# Binder design against the Holliday junction resolvase RuvX

Target, RuvX from Actinomycetes: MSGFRRGVRLGIDVGKARVGVSRCDPDGMLAVPVETVPRSDSSIERIAELAREWEPLEFVVGLPVNMRGEETPATTDAREFAAQLGRRRGVPVRMVDERLST

Starting binder: MKIDKEGNLVNRVNLKDIMNKSTLDILKIIAKAMKELKEEAEKKGLSGIIEVEFPDGEIEAYRLEPDYIYYNMKFHMRIWNKIEKIKKQQ

This is the structural model for those sequences.
Amino acid sequence: MSGFRRGVRLGIDVGKARVGVSRCDPDGMLAVPVETVPRSDSSIERIAELAREWEPLEFVVGLPVNMRGEETPATTDAREFAAQLGRRRGVPVRMVDERLST
Amino acid sequence: MKIDKEGNLVNRVNLKDIMNKSTLDILKIIAKAMKELKEEAEKKGLSGIIEVEFPDGEIEAYRLEPDYIYYNMKFHMRIWNKIEKIKKQQ
Repeated sequence: MSGFRRGVRLGIDVGKARVGVSRCDPDGMLAVPVETVPRSDSSIERIAELAREWEPLEFVVGLPVNMRGEETPATTDAREFAAQLGRRRGVPVRMVDERLST
Repeated sequence: MKIDKEGNLVNRVNLKDIMNKSTLDILKIIAKAMKELKEEAEKKGLSGIIEVEFPDGEIEAYRLEPDYIYYNMKFHMRIWNKIEKIKKQQ
């Protein structure tokens, strides 16, 4: 069971005021925005509604470390948000280090 | 496509003359350029860099990471947001 699994992914960009939700096509070639969700006690439920609509294979949640790979308060916030999202059954959550070159 | 001083294969998409297209259509053009770059970089055994040049001459560059869908998604969102910001200022 190896190779790329075709299927939609929802990308989750956790911020203090807003959570960005994006969607990639099943082949991973094009990503577009879905919704900017206000950060609130209901953010997780709204994202769950979007997952019911798009039926992603997984959530992909960014882990914002600084350029030296060090954790910051934003890192802790994103990890906790992803944990809350992952406690809902049915859609796996994968965390991805956001360090970008160039 | 050109090879830069560090040996990377570079593909540049200039947005100056296509900003009148929808943001989605612009991003499709960029995605196509990224696919072409990926294929050619693999053939040559080189690293690939996609560059997006905005109308003001600013360049957003991204080193292709074919195994990491999230990084492609982040790059596309960054470009999408910047295009939308420019369109709102016009």

The structures here are predictions, and every verdict on binding comes from scoring them, with nothing measured.

## Helix 2 and the target's strands

Binder R78, in helix 2, has no consistent contact with the target. What does R78K do?

Result: Predicted binding is essentially unchanged, and the starting design remains the template. Lysine finds no lasting partner either, and it preserves the positive charge.

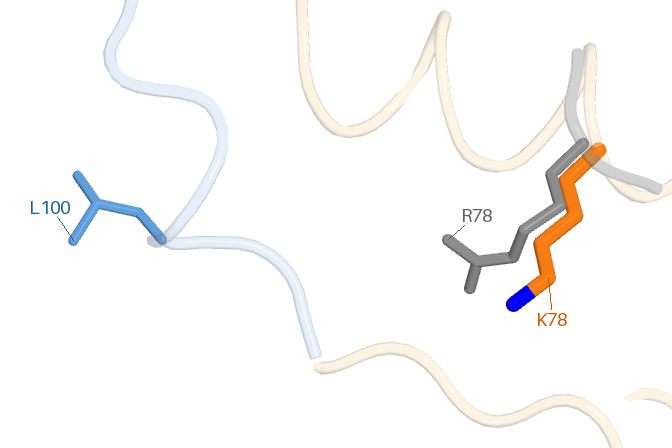
R78K near target L100, with the old side chain gray, the new one orange and target residues blue. In every panel, a dashed line is a polar contact in that particular model; the text goes by what most predictions agree on, which may be fewer bonds.

Binder Y70, in helix 2, lies against target V60, V61, G62 and V96 and hydrogen-bonds to E98. How does Y70M compare?

Result: The two are about level by the score, so the template stays. Methionine retains only target V96, and binder Y71 loses its backbone hydrogen bond to target D97. The contacts do not explain why this costs so little.

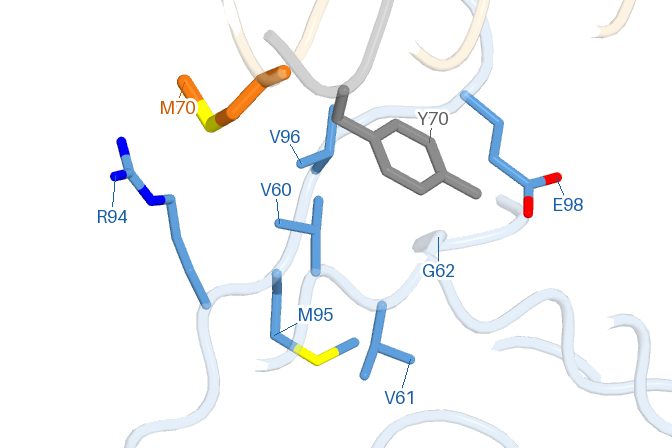
Y70M with target V60, V61, G62, V96 and E98.

What if the same tyrosine, resting on those target strands, is swapped for tryptophan in Y70W?

Result: This variant is a better predicted binder and becomes the template. Tryptophan keeps the tyrosine's neighbors and extends to target G11, I12 and D13. The larger ring probably fills the surface more fully, outweighing the loss of both the hydrogen bond and binder K74's salt bridge to target E98.

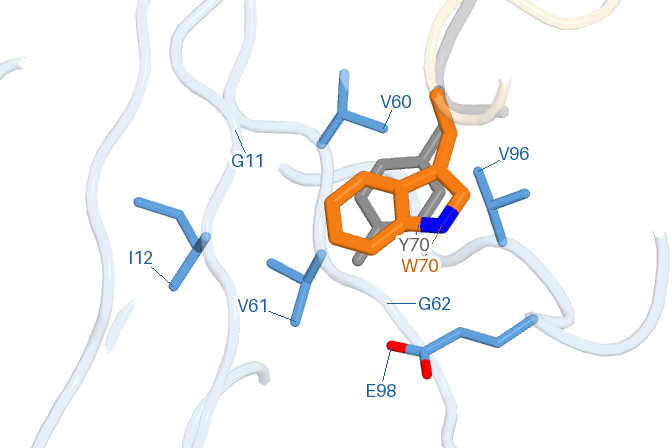
Y70W with target G11, I12, V60, G62, V96 and E98.

## Around the target's G28–L30 loop

Binder N72, in helix 2, hydrogen-bonds to the backbone of target G28. What follows from N72Y?

Result: The variant is inferior by the score and is dropped. Tyrosine lies against target G28 and M29 and bonds to the backbone of M29 and L30. Despite these gains, a small polar side chain may fit the loop more comfortably.

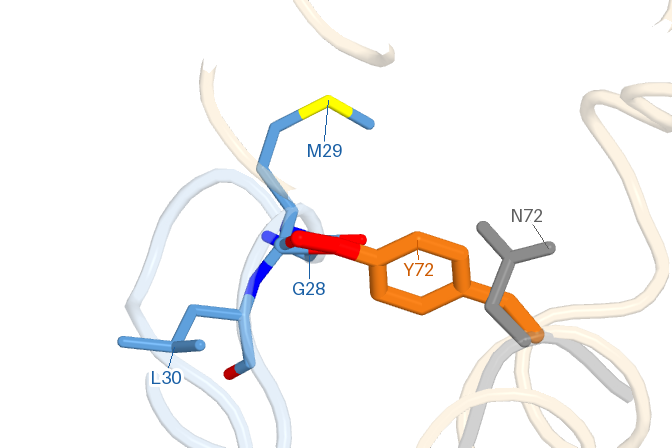
N72Y with target G28, M29 and L30.

In helix 1, binder L27 only grazes target L30 and A31. How does L27F fare?

Result: It is a poorer predicted binder, so leucine stays. Phenylalanine makes firmer contact with target L30, which leaves the decline without an obvious explanation.

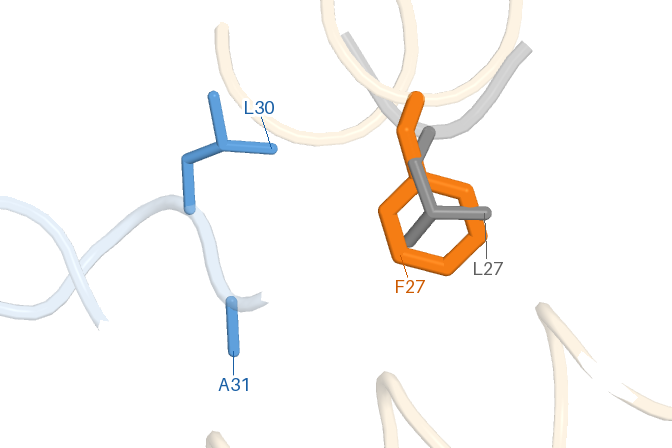
L27F with target L30 and A31.

Binder M34, also in helix 1, rests against target M29. What is the effect of M34I?

Result: Superior by the score, this variant is the new template. Isoleucine only brushes target M29, but binder K38 now meets that residue and binder N72 bonds to its backbone. The shorter side chain may let the loop settle against these neighbors, although binder H76 loses its bond to target A31.

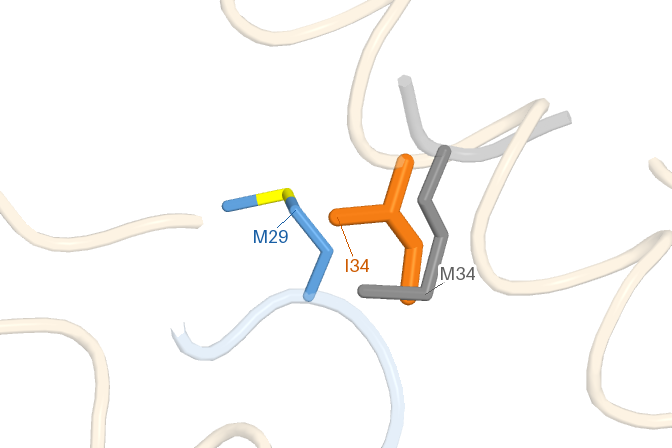
M34I with target M29.

Binder I69, in helix 2, sits against target F4 and R9. What happens with its isomer, in I69L?

Result: The swap gives a much poorer predicted binder and is discarded. Leucine keeps both partners and adds target G28, but binder K35 and K38 lose target M29, and binder Y68 loses G28. The different branching may disturb how the loop is held.

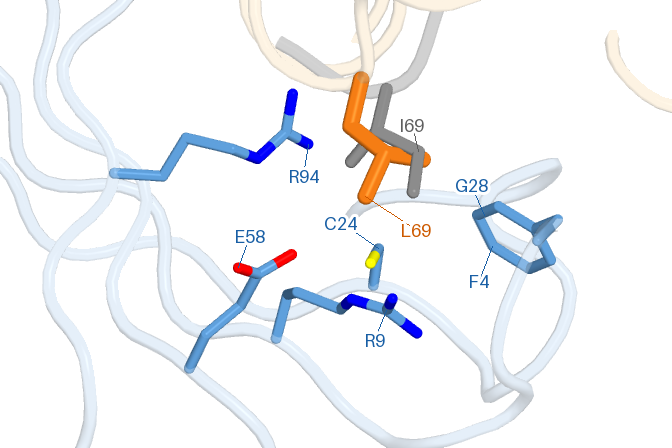
I69L with target F4, R9 and G28.

Binder A31, in helix 1, touches target L30. How does A31L change things?

Result: The variant is far inferior by the score, and alanine stays. The prediction cannot place this binder reliably, so its contacts are unknown. Leucine plausibly needs more room than target L30 leaves.

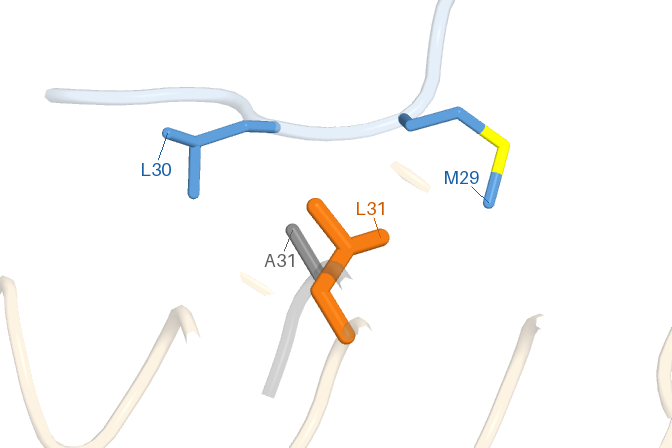
A31L with target M29 and L30.

## Along helix 2

Binder M77 nestles among target S22, A31, V32 and P33. What does M77R bring?

Result: This is a much poorer predicted binder and is set aside. Arginine hydrogen-bonds to target S22 and the V21 backbone but gives up methionine's packing. A charged group probably suits this largely nonpolar patch badly.

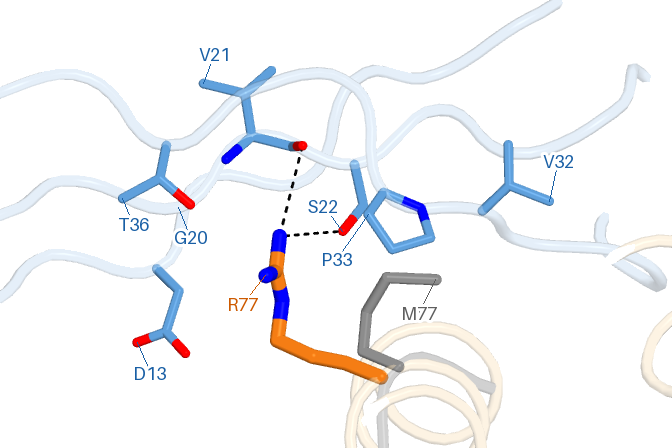
M77R with target V21, S22, V32 and P33.

Binder Y68 covers target F4, G28 and M29 and bonds to the D27 backbone. What comes of Y68D?

Result: By the score it is far inferior, so tyrosine remains. Aspartate holds no lasting contact, and binder N72 loses its bond to target M29. The side chain may be too short to find a replacement partner.

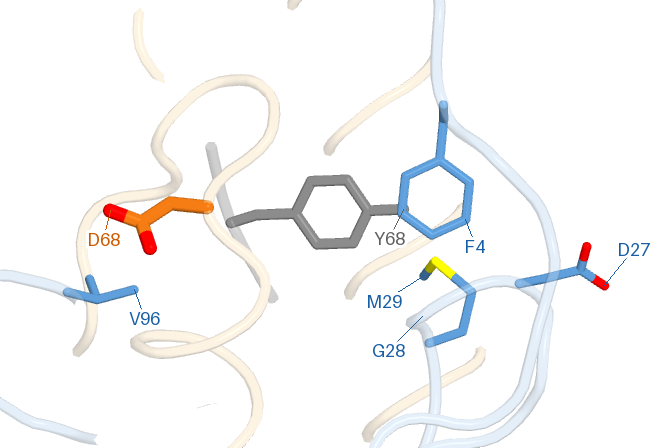
Y68D with target F4, D27, G28 and M29.

In the template, binder K74 forms a salt bridge with target D13. How does K74R compare?

Result: Arginine makes a poorer predicted binder and is not kept. It pairs with target E98 instead, while binder K38 loses target M29. Positive charge alone seems insufficient, and pairing with D13 may be what counts beside binder W70.

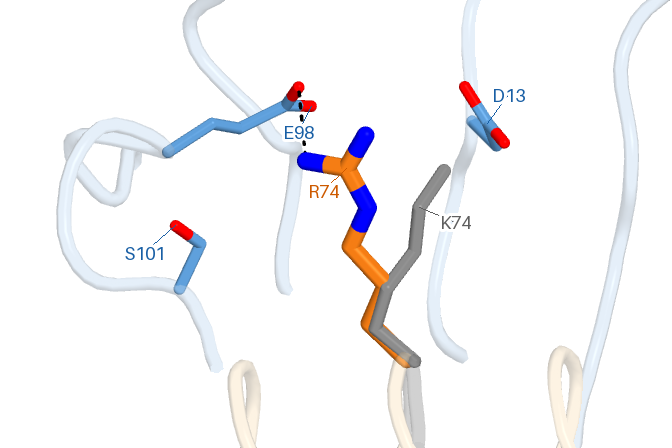
K74R with target D13 and E98.

Binder Y71 contacts target V96, L100 and S101 and bonds to the D97 backbone. What happens in Y71A?

Result: The variant is comparable by the score, leaving the template unchanged. Alanine touches only target S101. The ring's contacts apparently contribute little, perhaps because they lie at the rim of the interface.

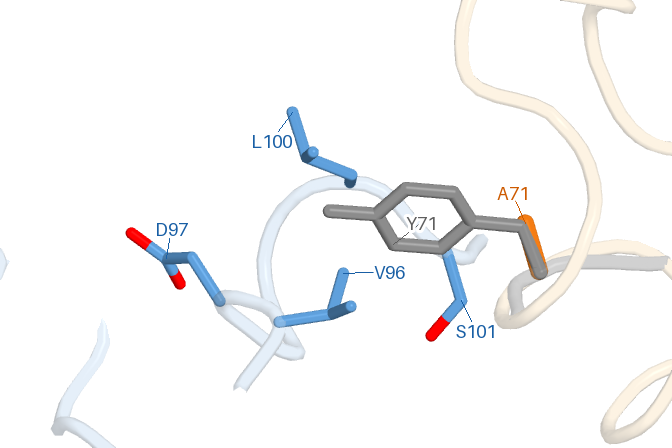
Y71A with target V96, D97, L100 and S101.

Back at binder Y68, which spans target F4 and the D27–M29 stretch, what does Y68E do?

Result: It is about as good a predicted binder as the template, which stays. Glutamate turns toward target V96 and forms a salt bridge with R94, while binder D67 loses its own bridge there. Being longer than aspartate, it can probably reach partners that offset the missing ring.

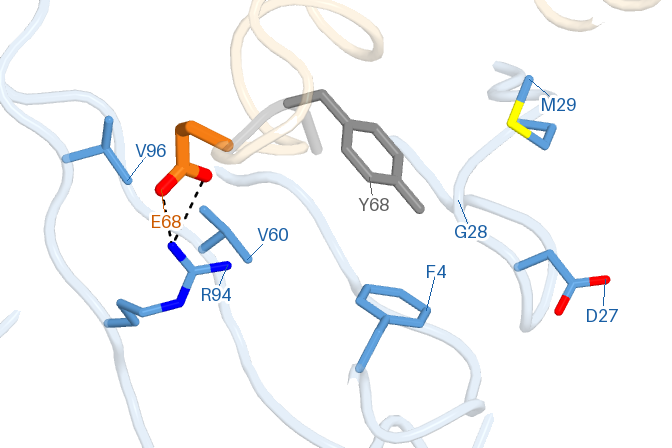
Y68E with target F4, G28, M29, R94 and V96.

## Side chains on both helices

Binder L24, in helix 1, makes only glancing contact with target L30 and V32. How does L24K fare?

Result: A much poorer predicted binder emerges, and leucine stays. Lysine lies against target V32, and binder W70 loses target D13. Charge may be costly beside these nonpolar residues, or leucine may support the binder's own fold.

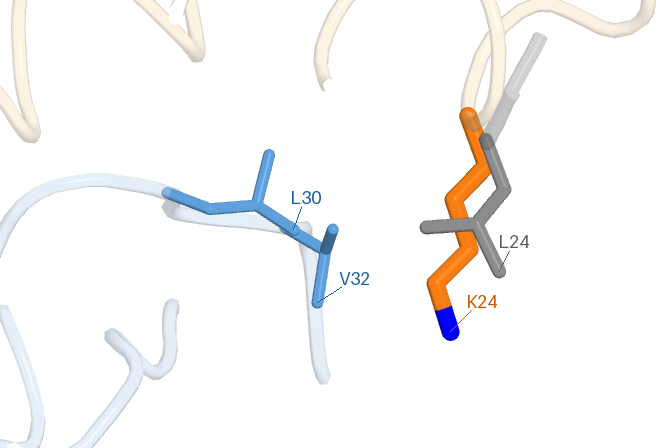
L24K with target L30 and V32.

Binder R78, in helix 2, still has no regular target partner. What is the effect of R78F?

Result: The variant is inferior by the score and is dropped. Phenylalanine has no regular partner either, so contacts offer no explanation. Since lysine was tolerated, the position may prefer a charged, water-loving side chain.

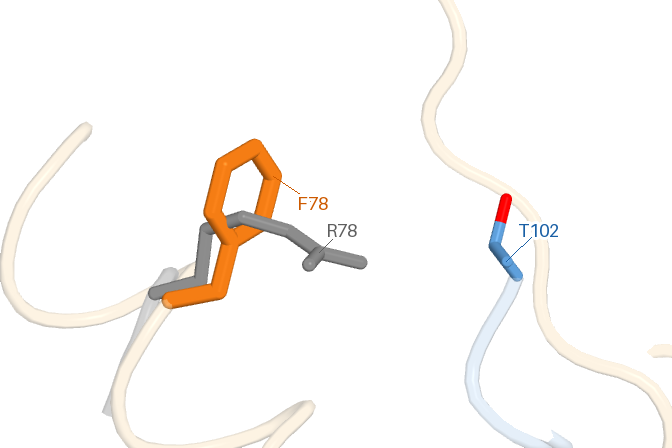
R78F near target T102.

Binder K74, in helix 2, pairs with target D13. What does a nonpolar side chain do here, in K74I?

Result: It yields a far poorer predicted binder, so lysine remains. Isoleucine meets target V96, E98 and L100, and binder W70 now reaches target E58 and R94. Together with K74R, this suggests that the bridge to D13 helps position the helix.

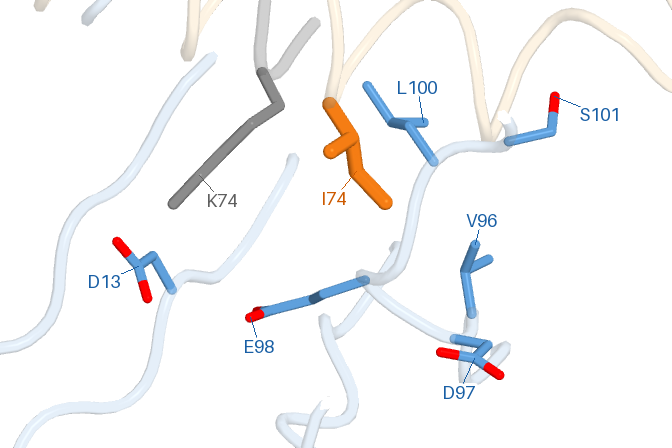
K74I with target D13, V96, E98 and L100.

Binder M73, in helix 2, contacts target R9–G11, S22–C24 and A31. What follows from M73A?

Result: Far inferior by the score, this variant is discarded. Alanine only skims target S22, C24 and A31, probably leaving a hollow where methionine lay across the strands.

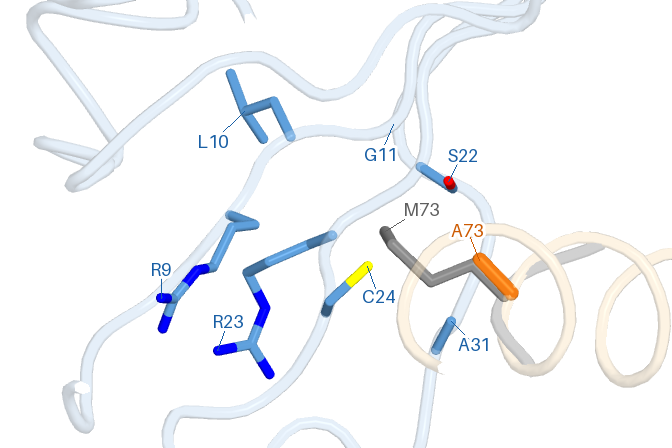
M73A with target R9, G11, S22, C24 and A31.

## Beside target M29

Binder H76, in helix 2, touches target L30 and A31 and bonds to the M29 backbone. How does H76Q compare?

Result: Glutamine gives a better predicted binder, which takes over as the template. It keeps those contacts and adds a hydrogen bond to the target A31 backbone. Its flexible amide can both donate and accept, which likely suits this stretch of backbone.

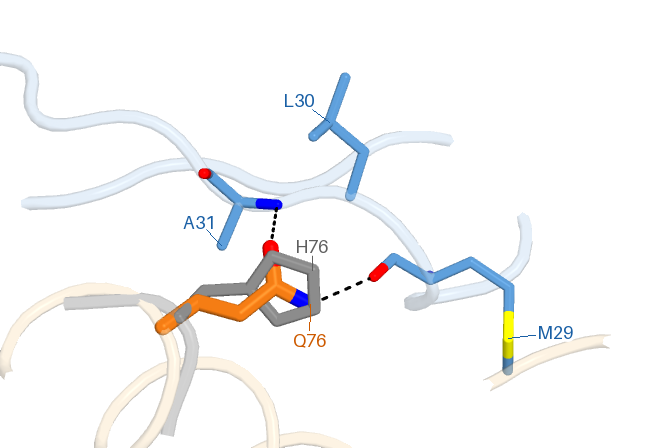
H76Q with target M29, L30 and A31.

Binder K38, in helix 1, leans on target M29. What does K38R do?

Result: The variant is inferior by the score, and lysine stays. Arginine hardly reaches target M29, suggesting that lysine's slimmer chain fits against it more closely.

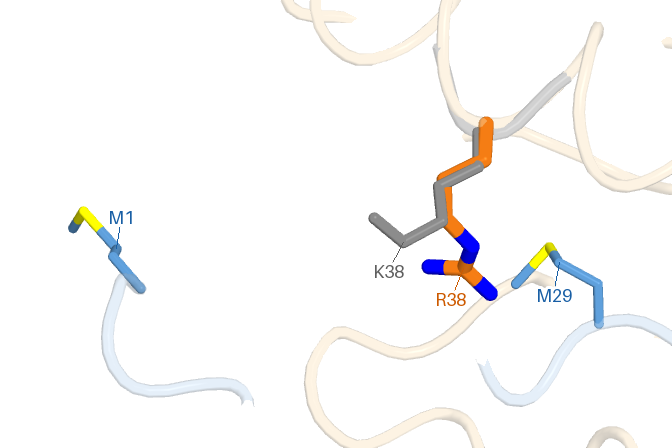
K38R with target M1 and M29.

## What RuvX asks of a binder

The best design carries M34I, Y70W and H76Q. It is a far better predicted binder than the start, and its interface is modelled with confidence.

Final binder: MKIDKEGNLVNRVNLKDIMNKSTLDILKIIAKAIKELKEEAEKKGLSGIIEVEFPDGEIEAYRLEPDYIWYNMKFQMRIWNKIEKIKKQQ

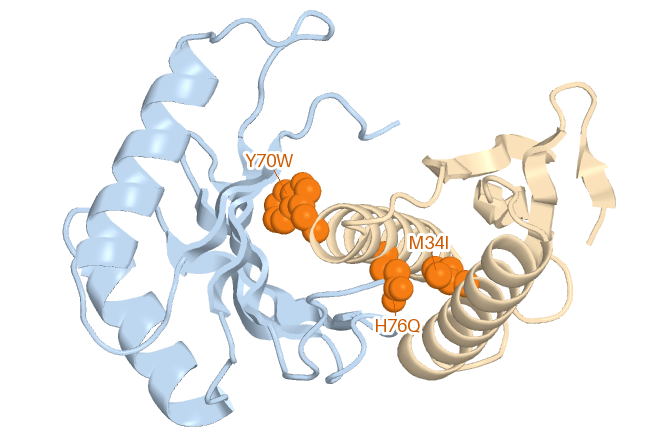
The final complex, with the target pale blue, the binder pale orange and the changed side chains as orange spheres.

The predictions favor a helix laid across the target's strands. It needs tryptophan at binder position 70, reaching target G11–D13, and long nonpolar side chains at 73 and 77, where methionine serves well. Isoleucine at 69 meets target F4 and R9, and lysine at 74 pairs with target D13.

Around the target's G28–A31 stretch, they favor amides at binder 72 and 76 for backbone hydrogen bonds, alanine at 31, isoleucine at 34 and lysine at 38. Elsewhere there is more freedom: binder 71 tolerates alanine, 68 takes tyrosine or glutamate, and 78 takes arginine or lysine.

The predictions argue against added bulk at binder 27, 31, 38 or 72, positive charge at 24 or 77, and leucine at 69. They also disfavor aspartate at 68, phenylalanine at 78, trimming M73 to alanine, and giving up the salt bridge to target D13.